Target, a bacterial ubiquinone biosynthesis O-methyltransferase (possibly one domain of it): MEFERIADIKRLNFIIKTLQQYLPQGAEVLDVGCGNGVISRSLGANGFNVKGIDISEKTIAKAKSLNTFSNVSFEVCSAEQLVASGKKYHAVICSEVLEHLNEPDKLLQTLHETIHDSGVLIVTVPNGNGPGSFL
Starting binder, a nanobody of 114 residues: QVQLVESGGGLVQAEGSLRLSCLVSGDIFSIAQLGWYRQAPGKQREFVARIFVLGNTDYADSVRGRFTISKDNSKKTLYLQMGSLQPEDTAVYYCRLKAYGDYWGQGTQVTVSS

The predicted pose of the binder on its target:
Amino acid sequence: MEFERIADIKRLNFIIKTLQQYLPQGAEVLDVGCGNGVISRSLGANGFNVKGIDISEKTIAKAKSLNTFSNVSFEVCSAEQLVASGKKYHAVICSEVLEHLNEPDKLLQTLHETIHDSGVLIVTVPNGNGPGSFL
Amino acid sequence: QVQLVESGGGLVQAEGSLRLSCLVSGDIFSIAQLGWYRQAPGKQREFVARIFVLGNTDYADSVRGRFTISKDNSKKTLYLQMGSLQPEDTAVYYCRLKAYGDYWGQGTQVTVSS
Repeated sequence: MEFERIADIKRLNFIIKTLQQYLPQGAEVLDVGCGNGVISRSLGANGFNVKGIDISEKTIAKAKSLNTFSNVSFEVCSAEQLVASGKKYHAVICSEVLEHLNEPDKLLQTLHETIHDSGVLIVTVPNGNGPGSFL
Repeated sequence: QVQLVESGGGLVQAEGSLRLSCLVSGDIFSIAQLGWYRQAPGKQREFVARIFVLGNTDYADSVRGRFTISKDNSKKTLYLQMGSLQPEDTAVYYCRLKAYGDYWGQGTQVTVSS
């Protein structure tokens, strides 16, 4: 995948800087709806231990094929399955996911259960004429 | 294509200084952990220094206090200022860029004579 749009690079720069400001190296990060793993790999390259999850087997297979980082892993998994496991994370990234859901608040509630106390949740939505645009 | 081009290597006497540069193509520079590695003849490539997106740095113990890593985002250039050079610093020095991919430069030779 080509991650070449300036807006996409700026968003990822913001995510990386934010996590580096608030979390130590080696912090555990969950990338929800990870796609082919661009965010996950970039966070791993910048010192985090990252698990990317997506419900699509094809998507996760692609993410694994592109991954060269030992501190990054990918799993076919829903957020609900992850809560059942009891694993908690210092940060959860939910980038470009909520706009595809009928009940985004339900997902956010579920993700809250995967975050350590004082953990960080970062949510992004499409830019352009997105949620803040009128007419 | 991501390209990394090192420069600034050469021959220098012990206790001397060199400054290495690594020019990076593209905006991937701004999301990358950047670093320098080196490989002496007959040895494995080893970590020298890295700089994170936020700007914090990390150094191998063998170079701490003598080398300084820095970057210029507007020029998409990574630097290594090497001071108090010793013969043991003789190696090929490689620029590395880690982001959604892992990229290496071709290397630049540094030779420190006693």

Let's start with the site. Ubiquinone biosynthesis O-methyltransferase adds methyl groups during the making of ubiquinone, an electron carrier in respiration. The nanobody leans on two of its helices. One offers Ile9, Leu12, Asn13, Ile16, Lys17 and Gln20; the other offers Val38, Arg41, Ser42, Ala45 and Asn46. Loop residues Phe3, Gln25 and Phe69 sit at the edges. So the surface is mixed: greasy patches, polar groups and two positive charges, Lys17 and Arg41.

All three binder loops take part. In CDR1, Ile31 nestles among Ile9, Leu12, Asn13 and Ile16, and the side chain of Gln33 hydrogen-bonds to the backbone of Ala45. CDR2 brings Phe52, Val53 and Leu54. CDR3 brings Tyr100, against Phe3, Val38 and Arg41. Binder numbers simply count along the chain, not by an antibody scheme.

Everything here, structures and binding effects alike, is computed by a model; nothing is measured. Each mutant is built on the current lead, which at first is the starting binder.

## Mutant 1: Ala32Leu/Ala99Pro

Our model estimates that Ala32Leu/Ala99Pro strongly diminishes binding, so the current lead stays. In the lead, Ala32 in CDR1 lightly touches the target's Asn46, and Ala99 in CDR3 grazes Arg41, Ser42, Ala45 and Phe69. With both changes, the model can't place the binder with confidence. Perhaps these spots have little room for larger side chains, though the pair doesn't say which change matters.

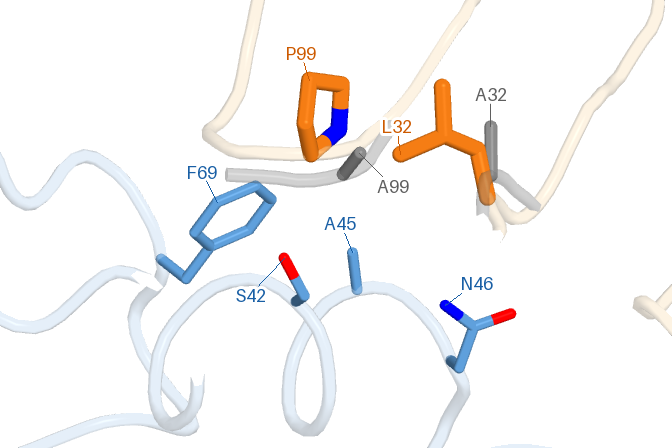
Ala32Leu and Ala99Pro laid onto the earlier pose, with the old side chains gray, the new ones orange, and the target's Ser42, Ala45, Asn46 and Phe69 blue. In every panel, a dashed line is a polar contact in that particular model; the text follows the consensus of the predictions, so the two can differ.

## Mutant 2: Ser30Arg/Tyr100Phe

Ser30Arg/Tyr100Phe against the target: unfavorable, by the model's prediction, and the current lead stays. Yet the contacts hardly move. Residue 30, in CDR1, keeps its backbone hydrogen bond to Asn13. Phe100, in CDR3, still covers Phe3, Val38 and Arg41, adds Met1, and keeps its backbone bonds to Arg41 and Ser42. The contacts don't explain this one.

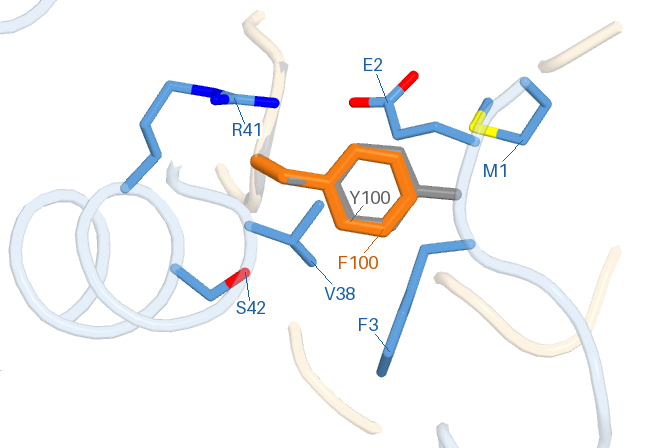
Tyr100Phe beside the target's Met1, Phe3, Val38, Arg41 and Ser42.

## Mutant 3: Ser30Asp/Gly101Asn

When Ser30Asp/Gly101Asn is introduced into the current lead, predicted binding is greatly weakened, and the lead stays. Ser30 gives up a modelled backbone bond to Asn13; Gly101, in CDR3, had only brushed Phe69. Neither new residue gets a dependable position. One possible reason is that Asp30 puts a charge near nonpolar Ile9, but Asn101 could equally be at fault.

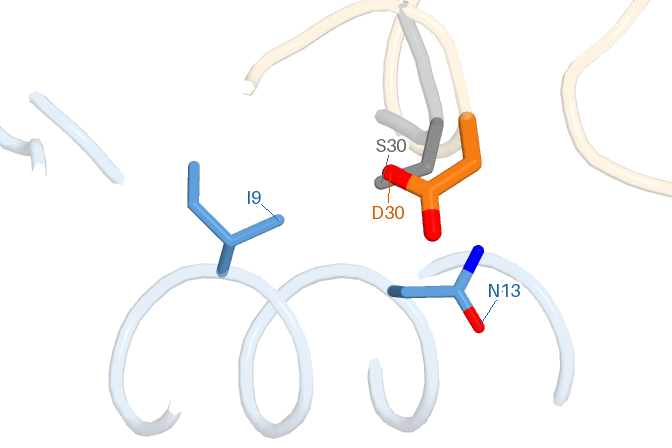
Ser30Asp laid onto the earlier pose, near the target's Ile9 and Asn13.

## Mutant 4: Leu54Lys/Asn56Ser

Here's the takeaway for Leu54Lys/Asn56Ser: predicted binding deteriorates badly, and the current lead stays. Both residues are in CDR2. Leu54 lies against Lys17, Gln20 and Gln21, with a backbone hydrogen bond to Gln20, while Asn56 has no lasting contact to lose. The mutant's interface is too uncertain to read. Lys54 would bring a positive charge toward the target's own Lys17, a plausible source of repulsion.

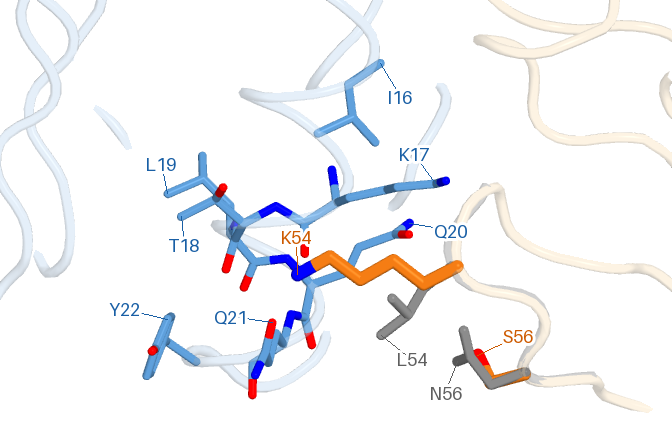
Leu54Lys and Asn56Ser laid onto the earlier pose, near the target's Ile16, Lys17, Gln20 and Gln21.

## Mutant 5: Phe52Trp/Gly101Glu

What Phe52Trp/Gly101Glu does to predicted binding is strengthen it, and both changes carry forward in the new current lead. In CDR2, Phe52 rests on Gln25 and Asn46; Trp52 keeps both and adds Gly47. In CDR3, Gly101 trades its faint touch on Phe69 for a Glu with no steady contact. The larger aromatic surface of Trp may help, but the two changes arrive together, so the credit stays open.

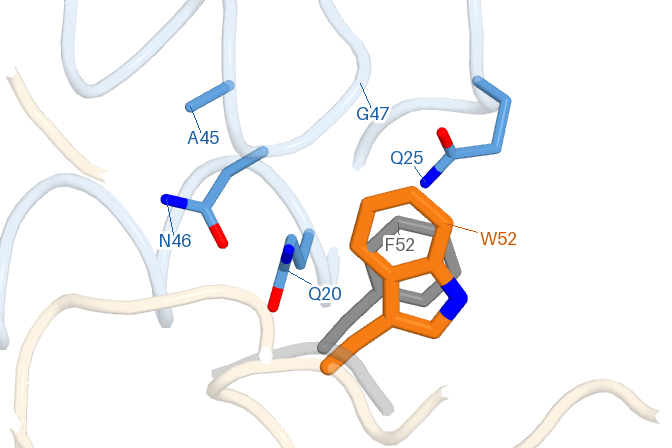
Phe52Trp beside the target's Gln25, Asn46 and Gly47.

## Mutant 6: Ile28Leu/Trp52Tyr

Our model estimates that Ile28Leu/Trp52Tyr strongly diminishes binding; the current lead keeps Ile28 and Trp52. Ile28, in CDR1, makes only slight contact with Ile9, while Trp52 covers Gln25, Asn46 and Gly47. With the pair in place, no trustworthy arrangement emerges. Tyr is smaller than Trp and may cover less here, though Leu28 is also a suspect.

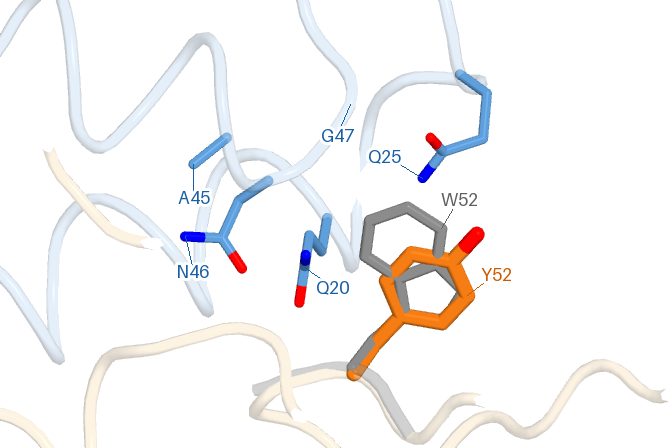
Trp52Tyr laid onto the earlier pose, near the target's Gln25, Asn46 and Gly47.

## Mutant 7: Ala99Trp/Tyr100Arg

Ala99Trp/Tyr100Arg against the target: very unfavorable, the model predicts, and the current lead stays. These are CDR3 neighbors. Ala99 skims Arg41, Ser42, Ala45 and Phe69; Tyr100 now covers Val38 and Arg41 and keeps its backbone bonds to Arg41 and Ser42. The mutant loses any well-defined pose. Arg100 would set one positive charge near another, Arg41, which may contribute, as may the bulk of Trp99.

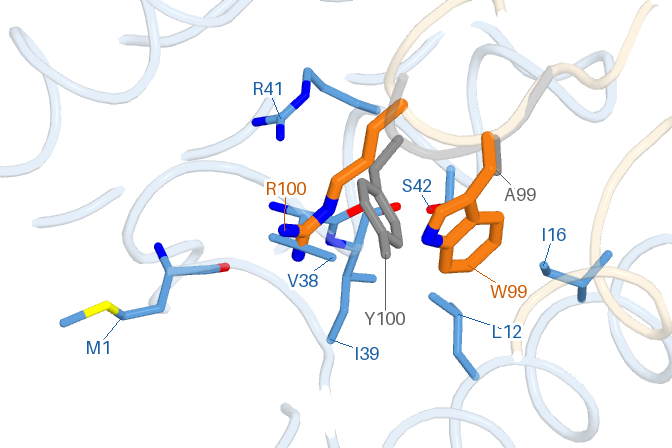
Ala99Trp and Tyr100Arg laid onto the earlier pose, near the target's Val38, Arg41 and Ser42.

## Mutant 8: Leu54Arg/Tyr100Ser

When Leu54Arg/Tyr100Ser is introduced into the current lead, predicted binding is greatly weakened, and the lead stays. Leu54 had covered Lys17, Gln20 and Gln21; Tyr100 had covered Val38 and Arg41. Neither replacement can be placed reliably. Ser is far smaller than Tyr and has no ring to lay on that surface, a likely loss, but Arg54 also changes the charge near Lys17.

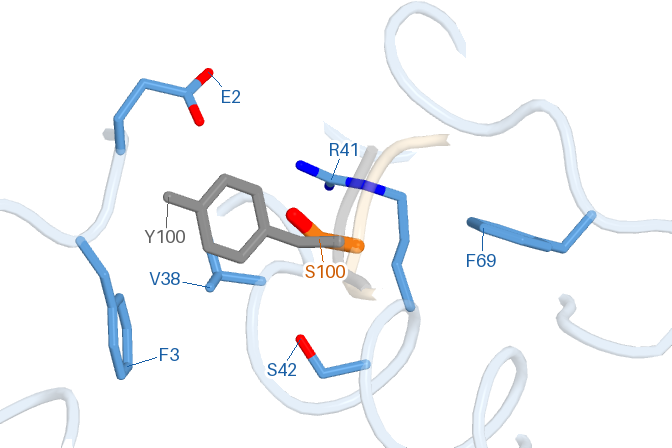
Tyr100Ser laid onto the earlier pose, near the target's Phe3, Val38, Arg41 and Ser42.

## Mutant 9: Ala32Phe/Lys98Arg

Here's the takeaway for Ala32Phe/Lys98Arg: predicted binding deteriorates badly, and the current lead stays. Ala32 makes a passing contact with Asn46, and Lys98, in CDR3, glances off Ala45, Asn46 and Phe69. The model finds no convincing fit for the mutant. Lys98Arg keeps the positive charge, so the large jump in size from Ala to Phe is the more tempting explanation, though an unproven one.

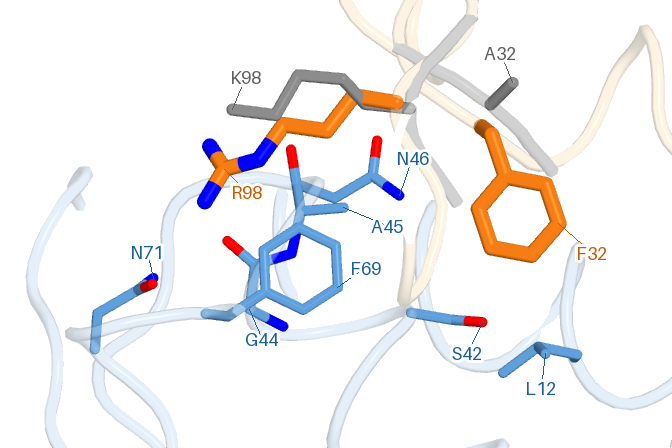
Ala32Phe and Lys98Arg laid onto the earlier pose, near the target's Ala45, Asn46 and Phe69.

## Mutant 10: Ser30Phe/Leu54Asn

What Ser30Phe/Leu54Asn does to predicted binding is strengthen it, and both changes join the current lead. Phe30 keeps the backbone bond to Asn13 and now also covers Ile9. Asn54 keeps its backbone bond to Gln20 and still lies against that residue, but gives up Lys17 and Gln21. A nonpolar ring suits Ile9, which may be where the gain comes from; the pair can't prove it.

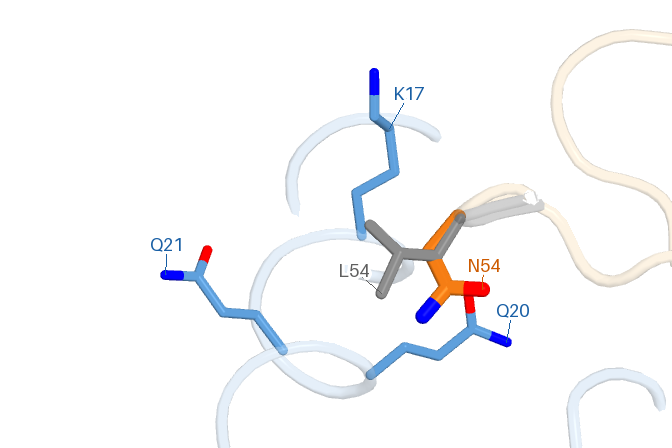
Leu54Asn beside the target's Lys17, Gln20 and Gln21.

## Mutant 11: Asn54Ser/Tyr100Asp

Our model estimates that Asn54Ser/Tyr100Asp strongly diminishes binding, and the current lead stays. Asn54 holds Gln20. Tyr100, in this lead, covers Met1, Phe3, Val38 and Arg41. Both footholds become uncertain in the mutant. Asp100 would have an opposite charge to offer Arg41, but it is small and charged beside Met1, Phe3 and Val38, which may outweigh that.

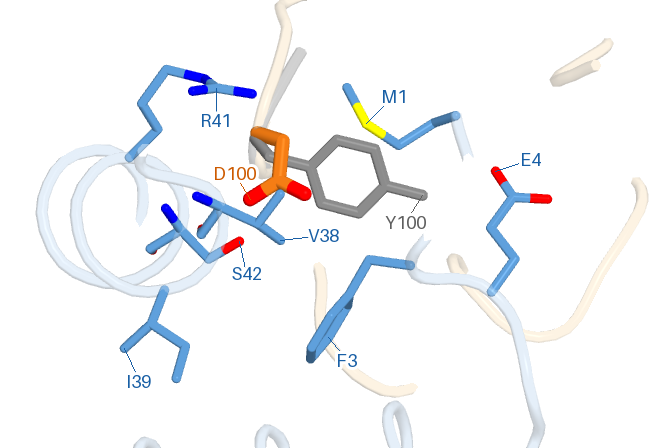
Tyr100Asp laid onto the earlier pose, near the target's Met1, Phe3, Val38 and Arg41.

## Mutant 12: Ala99Arg/Tyr100Met

Ala99Arg/Tyr100Met against the target: very unfavorable, by prediction, and the current lead stays. Ala99 again gives only light contact with Arg41, Ser42, Ala45 and Phe69, next to the broad coverage from Tyr100. The mutant yields no interface we can trust. Met100 is nonpolar but lacks a ring, while Arg99 adds positive charge near Arg41; either could hurt.

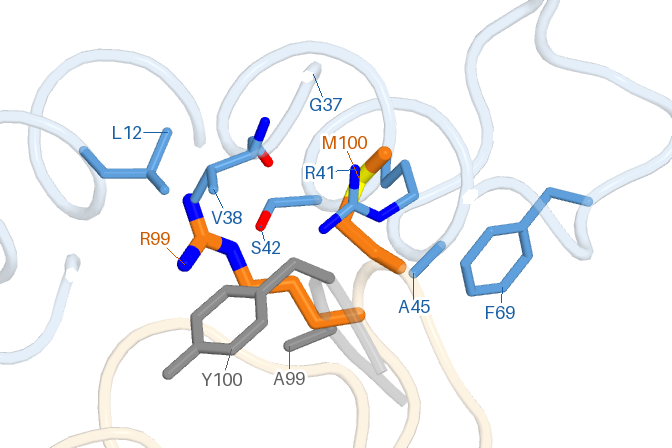
Ala99Arg and Tyr100Met laid onto the earlier pose, near the target's Val38, Arg41, Ser42 and Phe69.

## Mutant 13: Val53Tyr/Tyr100Val

When Val53Tyr/Tyr100Val is introduced into the current lead, predicted binding is greatly weakened, and the lead stays. Val53, in CDR2, sits on Ile16 and Lys17; Tyr100 spans Met1, Phe3, Val38 and Arg41. Once both are swapped, the binding pose is no longer clear. Val100 is nonpolar but much smaller than Tyr, so it probably covers less, and Tyr53 may be too large for its spot.

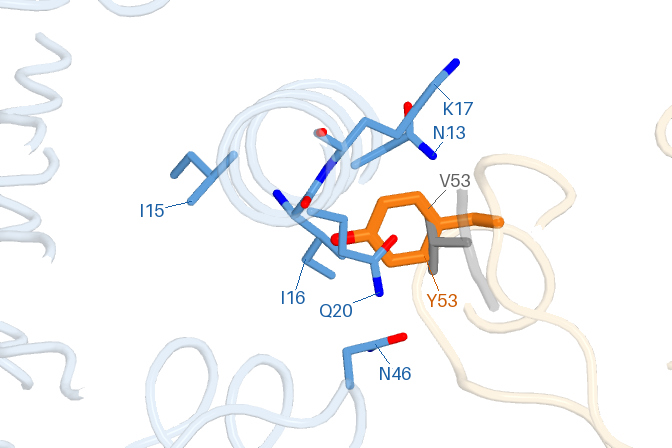
Val53Tyr laid onto the earlier pose, near the target's Asn13, Ile16, Lys17 and Gln20.

## Mutant 14: Val53Gln/Lys98Gln

Here's the takeaway for Val53Gln/Lys98Gln: predicted binding deteriorates, and the current lead stays. This time the contacts are readable. Gln53 gains a hydrogen bond to Asn13 and a backbone bond to Gln20, and keeps Ile16 but loses Lys17. Gln98 keeps only a weak touch on Ala45, losing Phe69. Putting a polar side chain against Ile16 may cost more than the new bonds return.

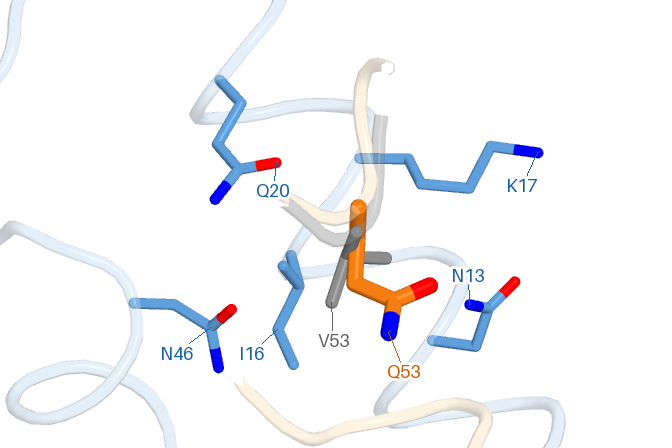
Val53Gln beside the target's Asn13, Ile16, Lys17 and Gln20.

## Mutant 15: Ile31Val/Tyr100Asn

What Ile31Val/Tyr100Asn does to predicted binding is weaken it severely, and the current lead stays. Ile31 fills the space among Ile9, Leu12, Asn13 and Ile16, with a backbone bond to Asn46. Tyr100 holds the other helix. Neither contact set survives with any confidence. Ile to Val is a small trim, while Tyr to Asn removes a whole ring, so the second looks the likelier culprit.

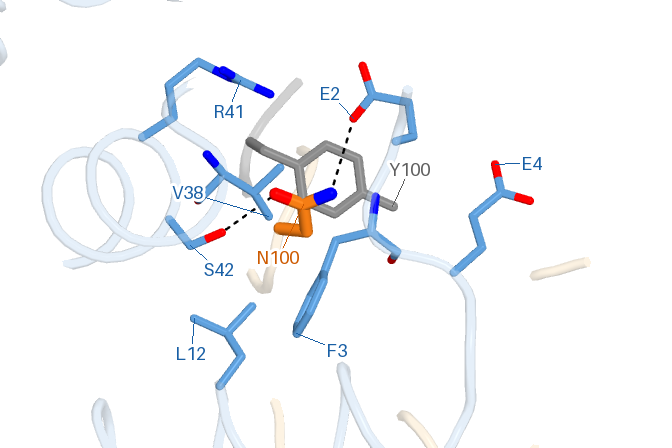
Tyr100Asn beside the target's Phe3, Leu12, Val38, Arg41 and Ser42.

## Mutant 16: Ala32Pro/Val53Ile

Our model estimates that Ala32Pro/Val53Ile strongly diminishes binding, and the current lead stays. Ala32 barely meets Asn46; Val53 covers Ile16 and Lys17. The mutant has no settled pose. Val53Ile is a modest change in size, and Pro is a more restrictive residue than Ala, so position 32 draws suspicion, but the contacts don't settle it.

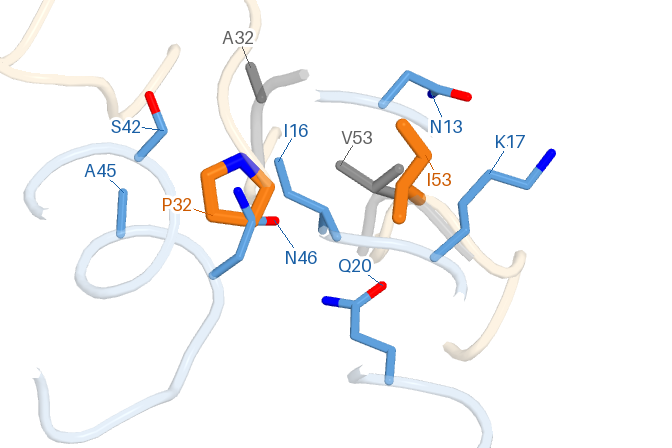
Ala32Pro and Val53Ile laid onto the earlier pose, near the target's Ile16, Lys17, Ala45 and Asn46.

## Where we end up

The best design overall is the lead from mutant 10, carrying Ser30Phe, Phe52Trp, Leu54Asn and Gly101Glu. It is predicted to bind far better than the start, with moderate confidence in its modelled interface. There, Glu101 now meets Met1.

Final binder: QVQLVESGGGLVQAEGSLRLSCLVSGDIFFIAQLGWYRQAPGKQREFVARIWVNGNTDYADSVRGRFTISKDNSKKTLYLQMGSLQPEDTAVYYCRLKAYEDYWGQGTQVTVSS

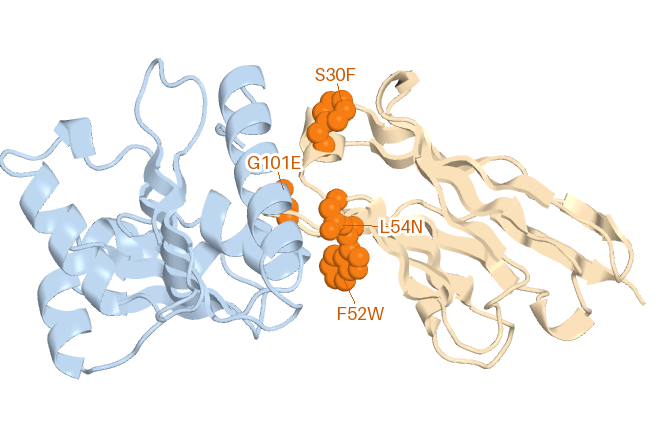
The whole final complex, target pale blue and binder pale orange, with the side chains that differ from the start as orange spheres.

## What this target wants

Every mutant carries two changes, so these are leanings, not proofs.

The predictions favor Tyr at 100, against Met1, Phe3, Val38 and Arg41. All seven replacements tried there come in mutants that do worse. Phe, the only other aromatic, comes with the milder setback; small, charged or ringless side chains come with large ones.

On the first helix, they favor nonpolar side chains: Ile31 among Ile9, Leu12 and Ile16, Val53 on Ile16, and Phe30 on Ile9. Arg and Asp at 30 both appear in losing pairs. At 52, Trp over Gln25, Asn46 and Gly47 looks better than Phe or Tyr.

At 54, near Lys17 and Gln20, uncharged Asn does well, while Lys and Arg are best avoided. Ser also fails there, but alongside Tyr100Asp. Keep Ala at 32 and 99, where every larger replacement sits in a losing pair. Glu at 101 is acceptable in the best design, though its own contribution is unknown.